Researcher: This site asks a nanobody to grip two different things: a loop, with exposed backbone and a greasy methionine, and a helical face that mixes leucines, histidines and charged groups. The target is an Hpt domain-containing protein from Desulfobacterales.

The target sequence is MTDTKNKKEMGQPVFDYEDFLDRIDGDVVLLKEVIEIFLKDTPVLMADLYSAIKSGDTEAVERAAHTLKGATANISAKRMQSLSQHIQLALKEDDVTGLESFIGHFKENFKKLDQVLRDYLV

The starting nanobody is EVQLVESGGGLVQPGGSLRLSCAASDYTYDLNAMGWYRQAPGKGREFVAAISADGFEDYADSVKGRFTISRDNSKNTVYLQMNSLRAEDTAVYYCAAAKSWYSDPDYWGQGTQVTVSS

Here is the predicted structure of the unmutated complex.
Amino acid sequence: MTDTKNKKEMGQPVFDYEDFLDRIDGDVVLLKEVIEIFLKDTPVLMADLYSAIKSGDTEAVERAAHTLKGATANISAKRMQSLSQHIQLALKEDDVTGLESFIGHFKENFKKLDQVLRDYLV
Amino acid sequence: EVQLVESGGGLVQPGGSLRLSCAASDYTYDLNAMGWYRQAPGKGREFVAAISADGFEDYADSVKGRFTISRDNSKNTVYLQMNSLRAEDTAVYYCAAAKSWYSDPDYWGQGTQVTVSS
């Protein structure tokens, strides 16, 4: 099995629909409502993280990453959850110079997640 | 061209252990992420564990606490220590590698069979 043209990306899936749906007992109406709230709220959480990274405020970065980790875990957005955990590890190494690269990763992955999630709102 | 070679699969009883290895043929460049996926018969390929060059580890919930990933960057080799194996761990395990953690895998191995049976 050497040719896998499927879209299995390295690491966690962008959105684990089956995990999320199972946790809300198959309630598709609730699923759509939670997705709408997440898409509305998450840009604000991301802006808080970016602001904290750019200001070099390590405590604010930790809090913002923790909040994003929780929000993304709640809907089984496992890739962005993993990104948020990676920031927490990087802060333990006290390496703030690498944190700005995470901003690009967050923006790119949220764009993918947004596209995937909106398919469930139609 | 990077080639990934897996080893360490086999038949083991429930509760047993196996250690998988995956060596990359071109170890001089940019494999920031290495890890493992598995595929059981009739199912899709699922993420198991991955490790970055800077030591960030990530695990699927189903294996957390039982499996440990590690990496020897000097050999471009990744290992998966699998403890407390269960029947549901039976699958072909594929090594995967990517130049960037948050991108599609650039390379896949041929797979190694792990069978957990009483």

How do they meet?

Modeller: Structures and outcomes here are all computed, so they may be mistaken. Numbering runs sequentially along each chain, with no antibody scheme. The binder's A33, Y37, A96, A98 and P105 surround M10 in the target's loop, while its CDR2 and Y102 in CDR3 meet the helices around the target's H86. This design is the first baseline.

Researcher: What happens to the binder with D54T, D58H, A97V and Y102Q?

Modeller: That variant is strongly disfavored by the calculation, and no reliable pose emerges. In the baseline, D54 and Y102 hydrogen-bond to the target's H86, and D58 to its Q12 and S82. Disturbing these together may be costly, but no single change can be blamed.

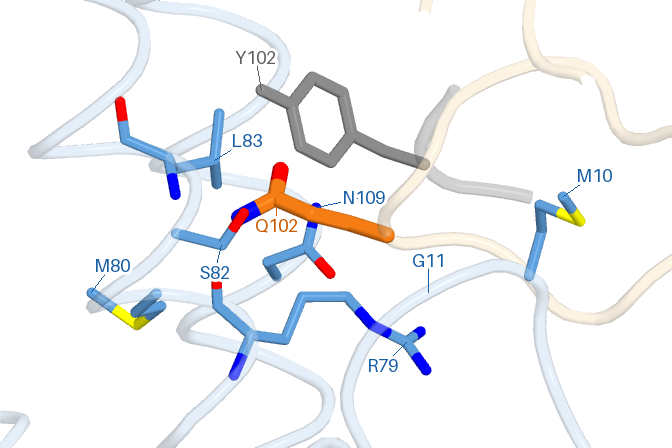
Y102Q laid onto the baseline pose near target M10, R79 and L83, with the old side chain gray, the new one orange and target residues blue. These views use one predicted model apiece and draw its polar contacts as dashes; the text goes by what most predictions agree on, which may be fewer bonds.

Researcher: And F56Y, A97S and Y102W?

Modeller: The calculation disfavors them heavily, leaving the pose uncertain. The binder's F56 lies against target Q85, H86 and L89, and its Y102 against R79, L83 and H105. Both positions stay aromatic, so ring character alone seems insufficient.

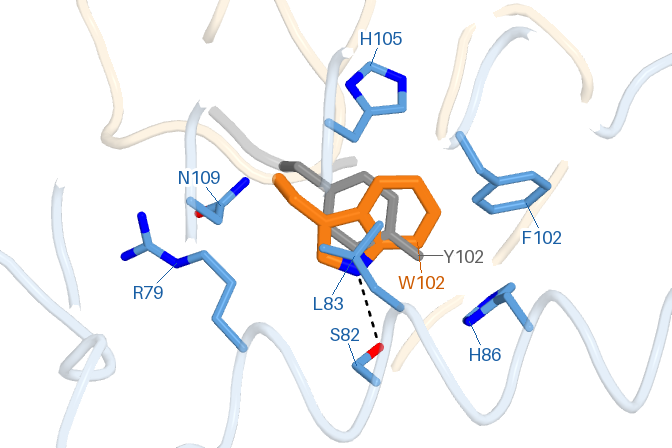
Y102W near target R79, L83, H86 and H105.

Researcher: What about A33I, F56Y and D58P?

Modeller: They are sharply disfavored, with no dependable placement. Isoleucine may crowd the target's M10, which A33 touches, and proline cannot reproduce D58's side-chain hydrogen bonds.

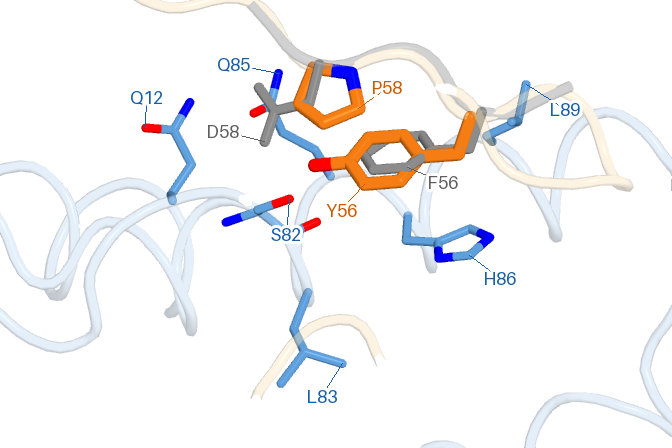
F56Y and D58P laid onto the baseline pose near target Q12, S82, H86 and L89.

Researcher: Suppose the changes are M34I, F56H, D58Q and Y102E.

Modeller: The calculation disfavors that by a wide margin and cannot settle on a pose. M34 only grazes the target's M10, but F56, D58 and Y102 all hold the helical face. More polar replacements for the two rings may suit its leucines poorly.

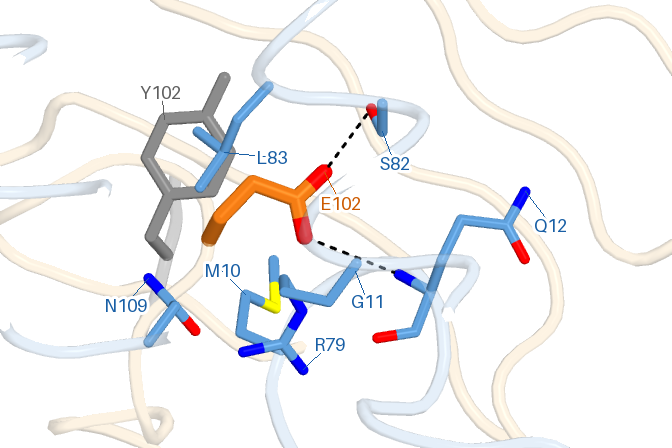
Y102E near target R79, S82 and L83.

Researcher: How do M34L in CDR1 and A50L in CDR2 fare?

Modeller: They are neither favored nor disfavored, so the baseline stays. Both positions brush the target's M10 before and after, and L50 also skims G11. The new leucines appear to fit without adding much packing.

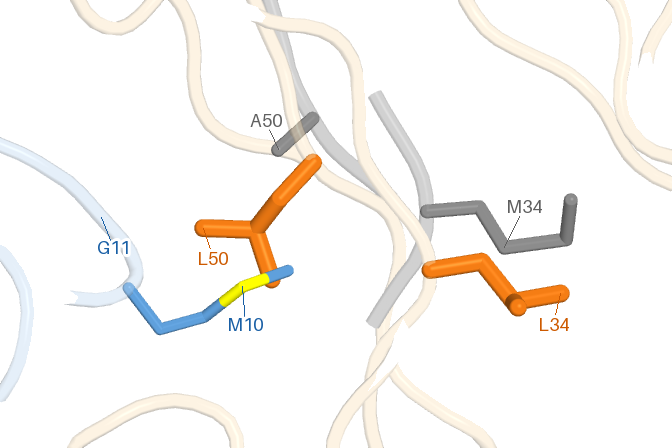
A50L and M34L beside target M10 and G11.

Researcher: What comes of S52T, F56Y and P105L?

Modeller: This variant is disfavored, and its pose is unresolved. S52 has only a glancing contact with the target's H86, while P105 rests on its K8, E9 and M10. Every variant with F56Y has lost ground, but always alongside other changes, so the added hydroxyl is only a suspect.

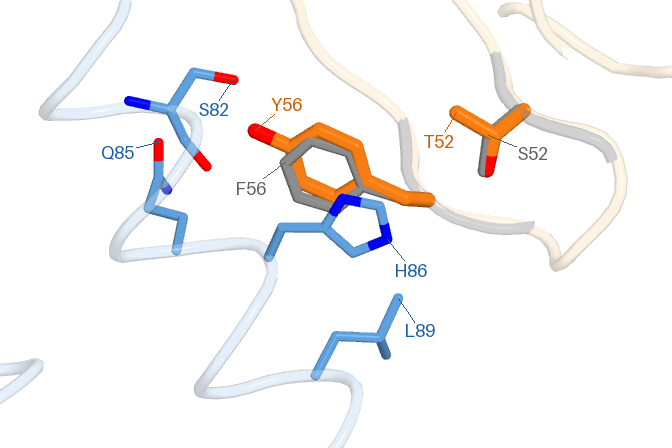
F56Y and S52T laid onto the baseline pose near target S82, Q85, H86 and L89.

Researcher: And G55W with P105R?

Modeller: The pair is strongly disfavored by the calculation, without a trustworthy pose. G55 has no stable target contact, though glycine may help CDR2 turn. Arginine in place of P105 would bring positive charge near the target's K8.

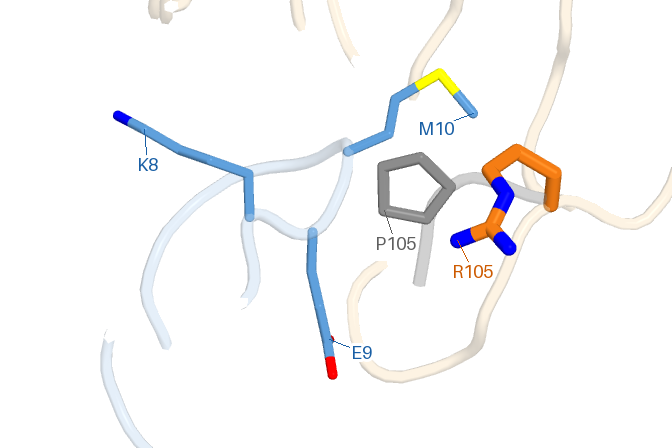
P105R beside target K8, E9 and M10.

Researcher: What about S52L with W101I?

Modeller: The calculation favors this pair, and it becomes the baseline. L52 brushes the target's H86 much as serine does. W101 only skims target M10 and S82, whereas I101 packs against H105. That better seating may explain the gain, although the two changes are not separated.

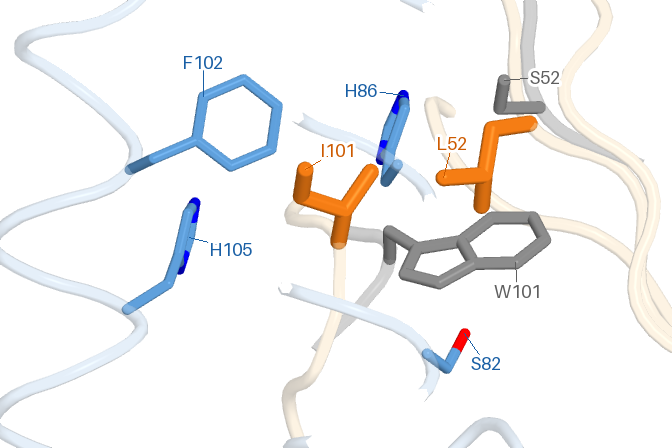
W101I and S52L near target S82, H86, F102 and H105.

Researcher: From there, what do D54E, Y59W, A96I and S103T do?

Modeller: They are heavily disfavored, and the pose shifts. The longer E54 hydrogen-bonds to the target's S101 instead of H86. W59 loses the backbone hydrogen bond to target Q12, and T103 the one to M10. I96 still touches M10, but the binder's A33 no longer does. New packing by its F47 and F56 apparently cannot make up for the loosened loop.

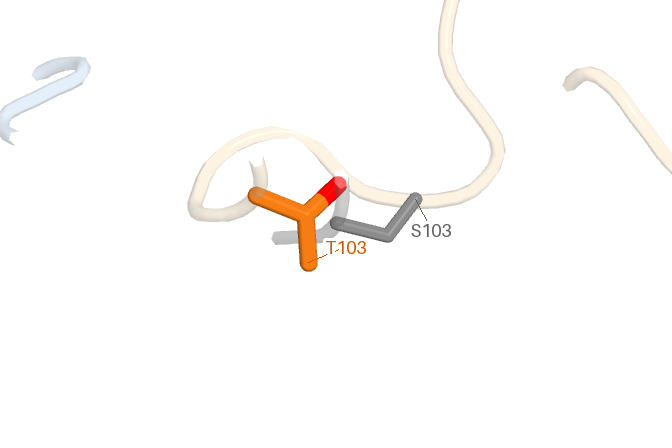
S103T, with the old binder laid onto the new pose and no target residue close enough to draw.

Researcher: And D30S, Y102G, S103D and D104E?

Modeller: This set is favored by the calculation and carried forward, with a shifted pose. The tyrosine's helix packing and hydrogen bond to target H86 disappear, but G102 makes backbone hydrogen bonds to M10 and K112. D103 keeps its backbone bond to M10. D104 sits near the like-charged target E9, whereas E104 packs against K8. Position 30 stays out of contact. Glycine may let CDR3 lie closer to the loop, though the credit belongs to the whole set.

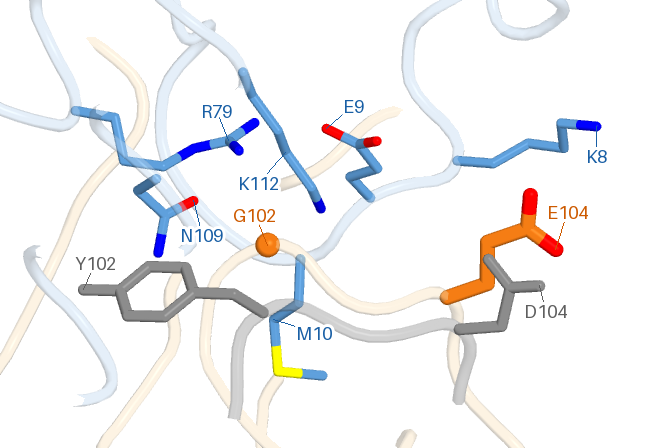
Y102G and D104E near target K8, E9, M10 and K112, with the old binder laid onto the new pose.

Researcher: What follows from A50I, S100W and P105V?

Modeller: The calculation favors them, making this the new baseline. W100 trades serine's hydrogen bond to target H105 for packing against H86, F102 and H105, a ring-rich patch well suited to an indole. V105 packs against target K8 and M10 and forms a backbone hydrogen bond with K8, plausibly through the amide hydrogen that proline lacks. I50 keeps alanine's contact with M10. The binder's A33 and Y37 also recover loop contacts lost in the shift, while Y37 gives up others.

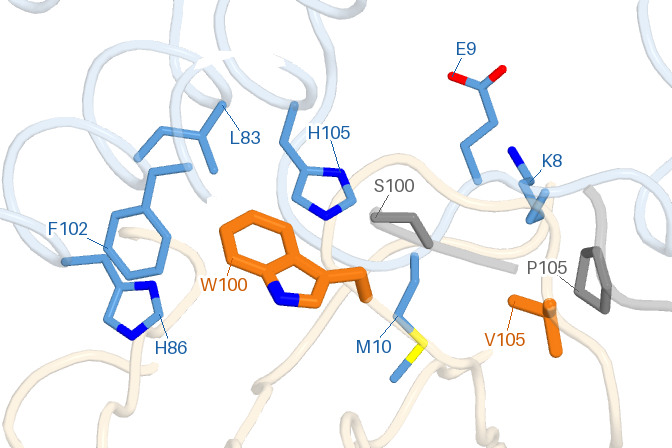
S100W and P105V near target K8, M10, H86, F102 and H105.

Researcher: How about G55S, F56L and G102S?

Modeller: They are strongly disfavored, and the binder cannot be placed with confidence. Leucine lacks the flat face that F56 lays across target S82, Q85, H86 and L89. The serines may restrict backbone shapes open to glycine, including the one that lets G102 bond to the target's M10 and K112.

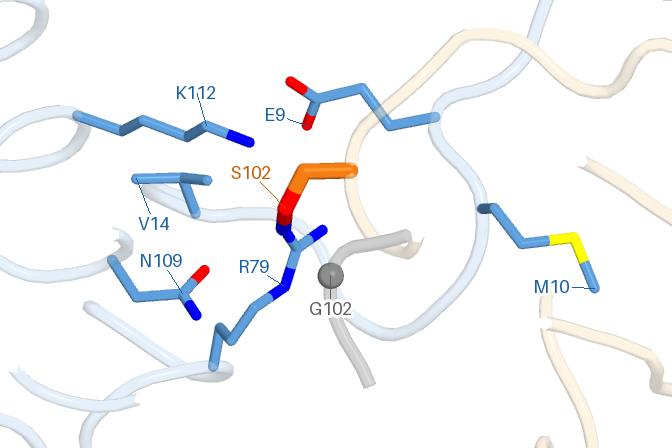
G102S near target M10, R79 and K112.

Researcher: And A33M with A96Y?

Modeller: The calculation disfavors the pair severely and yields no clear pose. Both alanines already touch the target's M10, so larger side chains probably fill the space that methionine needs.

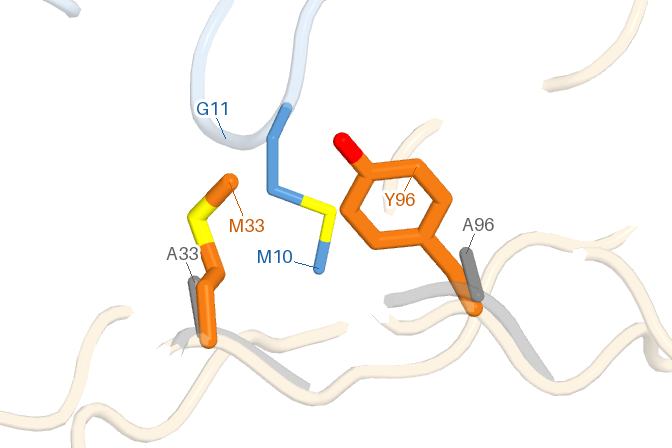
A33M and A96Y laid onto the baseline pose beside target M10 and G11.

Researcher: What happens with I50R, F56L, W100S and G102V?

Modeller: That variant is disfavored by a large margin, with its placement in doubt. It puts a charge where I50 meets the target's M10, removes both rings flanking target H86, and adds a branched side chain at G102. Any of these could contribute.

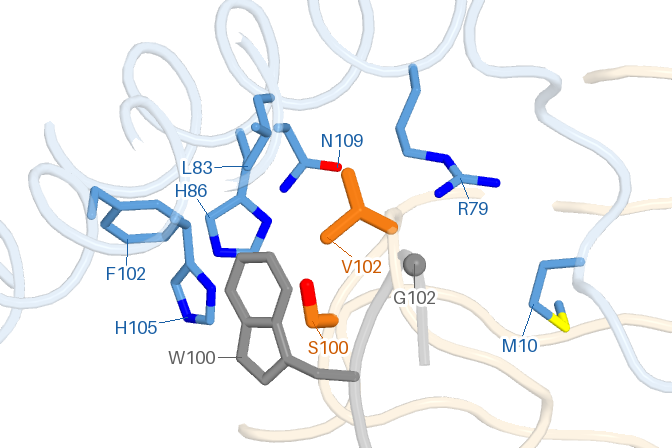
G102V and W100S near target M10, H86, F102 and H105.

Researcher: And I50W, D58Q, Y59T and A96Y?

Modeller: These are heavily disfavored, with no credible pose. Two large rings replace compact residues beside the target's M10, which suggests crowding. D58Q also removes the carboxylate that bonds to target Q12 and S82. Y59 binds Q12 through its backbone, so threonine's effect is harder to infer.

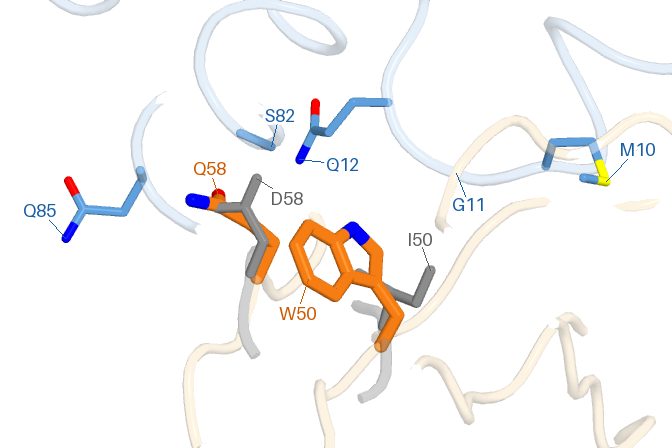
D58Q and I50W near target M10, Q12 and S82.

Researcher: What about A33S, G35R, A98Q and D103N?

Modeller: The calculation strongly disfavors them and finds no firm arrangement. A33 and A98 line the space for the target's M10, with G35 at its edge. Polar or long charged replacements seem a poor match for methionine. Asparagine could in principle keep D103's backbone bond.

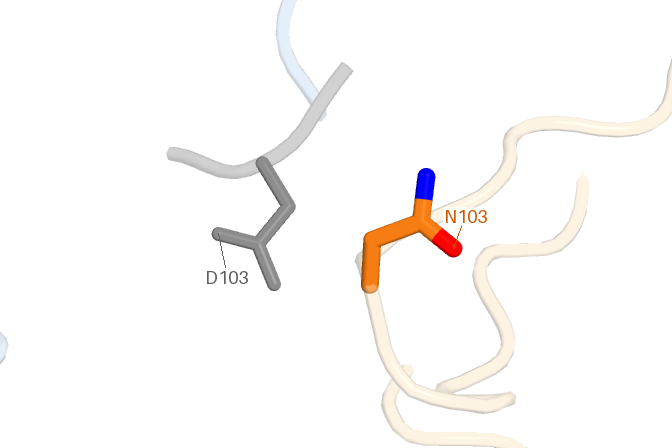
D103N laid onto the baseline pose, with no target residue close enough to draw.

Researcher: How do L52I and G55A compare?

Modeller: They are disfavored by the calculation. In the baseline, L52 packs against the target's H86 and G55 grazes its L89; neither replacement holds a contact. The binder's D54 also loses its bond to H86, and its F56 leaves Q85 and L89, although I101 gains a backbone bond to target N109. Earlier branching or an added methyl may be enough to unseat CDR2.

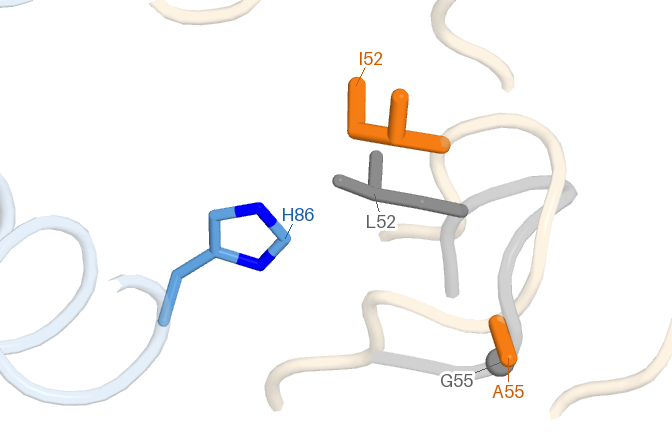
L52I and G55A near target H86.

Researcher: And G35D, Y59F and D103N?

Modeller: This combination is sharply disfavored, and the pose is undetermined. Y59 and D103 bond to target Q12 and M10 through backbone atoms that the replacements retain, so those contacts do not explain it. A carboxylate at G35, next to M10, is a plausible cause.

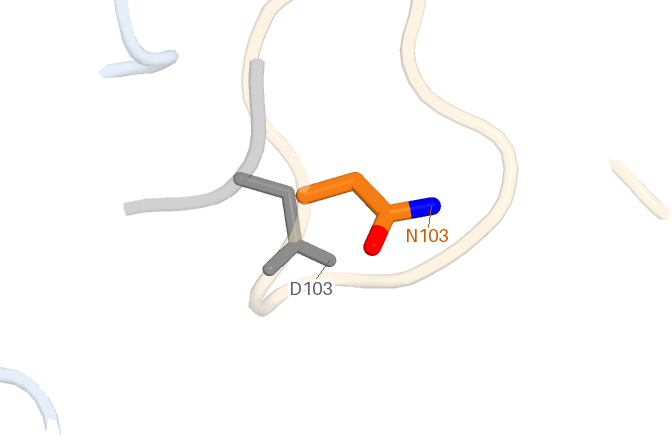
D103N laid onto the baseline pose, where no target residue is near enough to show.

Researcher: Which design comes out best overall?

Modeller: The one carrying D30S, A50I, S52L, S100W, W101I, Y102G, S103D, D104E and P105V. The calculation favors it greatly over the start, and its predicted interface is confident.

Its sequence is EVQLVESGGGLVQPGGSLRLSCAASDYTYSLNAMGWYRQAPGKGREFVAIILADGFEDYADSVKGRFTISRDNSKNTVYLQMNSLRAEDTAVYYCAAAKWIGDEVDYWGQGTQVTVSS

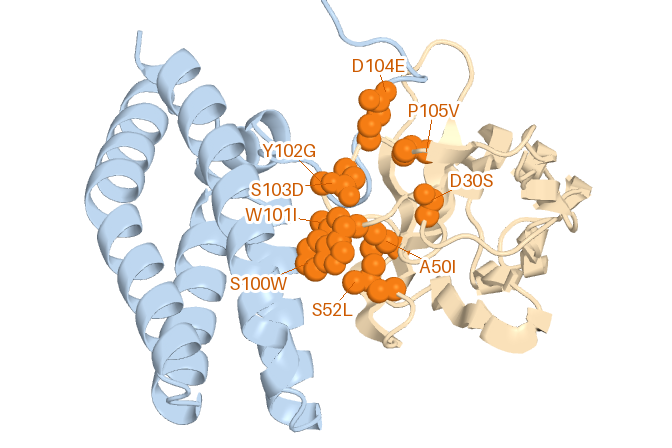
The final complex, with the target pale blue, the binder pale orange and the changed side chains as orange spheres.

Researcher: So what does this target want from a binder?

Modeller: The predictions favor a nonpolar cradle for the target's M10: small alanines at binder positions 33, 96 and 98, with I50 and V105 alongside. The target's loop is held by hydrogen bonds, from the side chains of the binder's Y37 and D58 and the backbones of its R45, Y59, G102, D103 and V105.

On the helices, they favor the binder's aromatic F56 and W100 and aliphatic L52 around target H86, with I101 now against target R79 and L83. Short carboxylates complete the site: binder D54 to target H86, D58 to S82, and D61 to K78, despite the like-charged target D19 nearby.

They argue against large rings or charges around the target's M10, replacing the binder's glycines at 35, 55 and 102, and disturbing its CDR2 contacts with H86. Because the changes come in groups, these preferences are firmer for the combinations than for any single residue.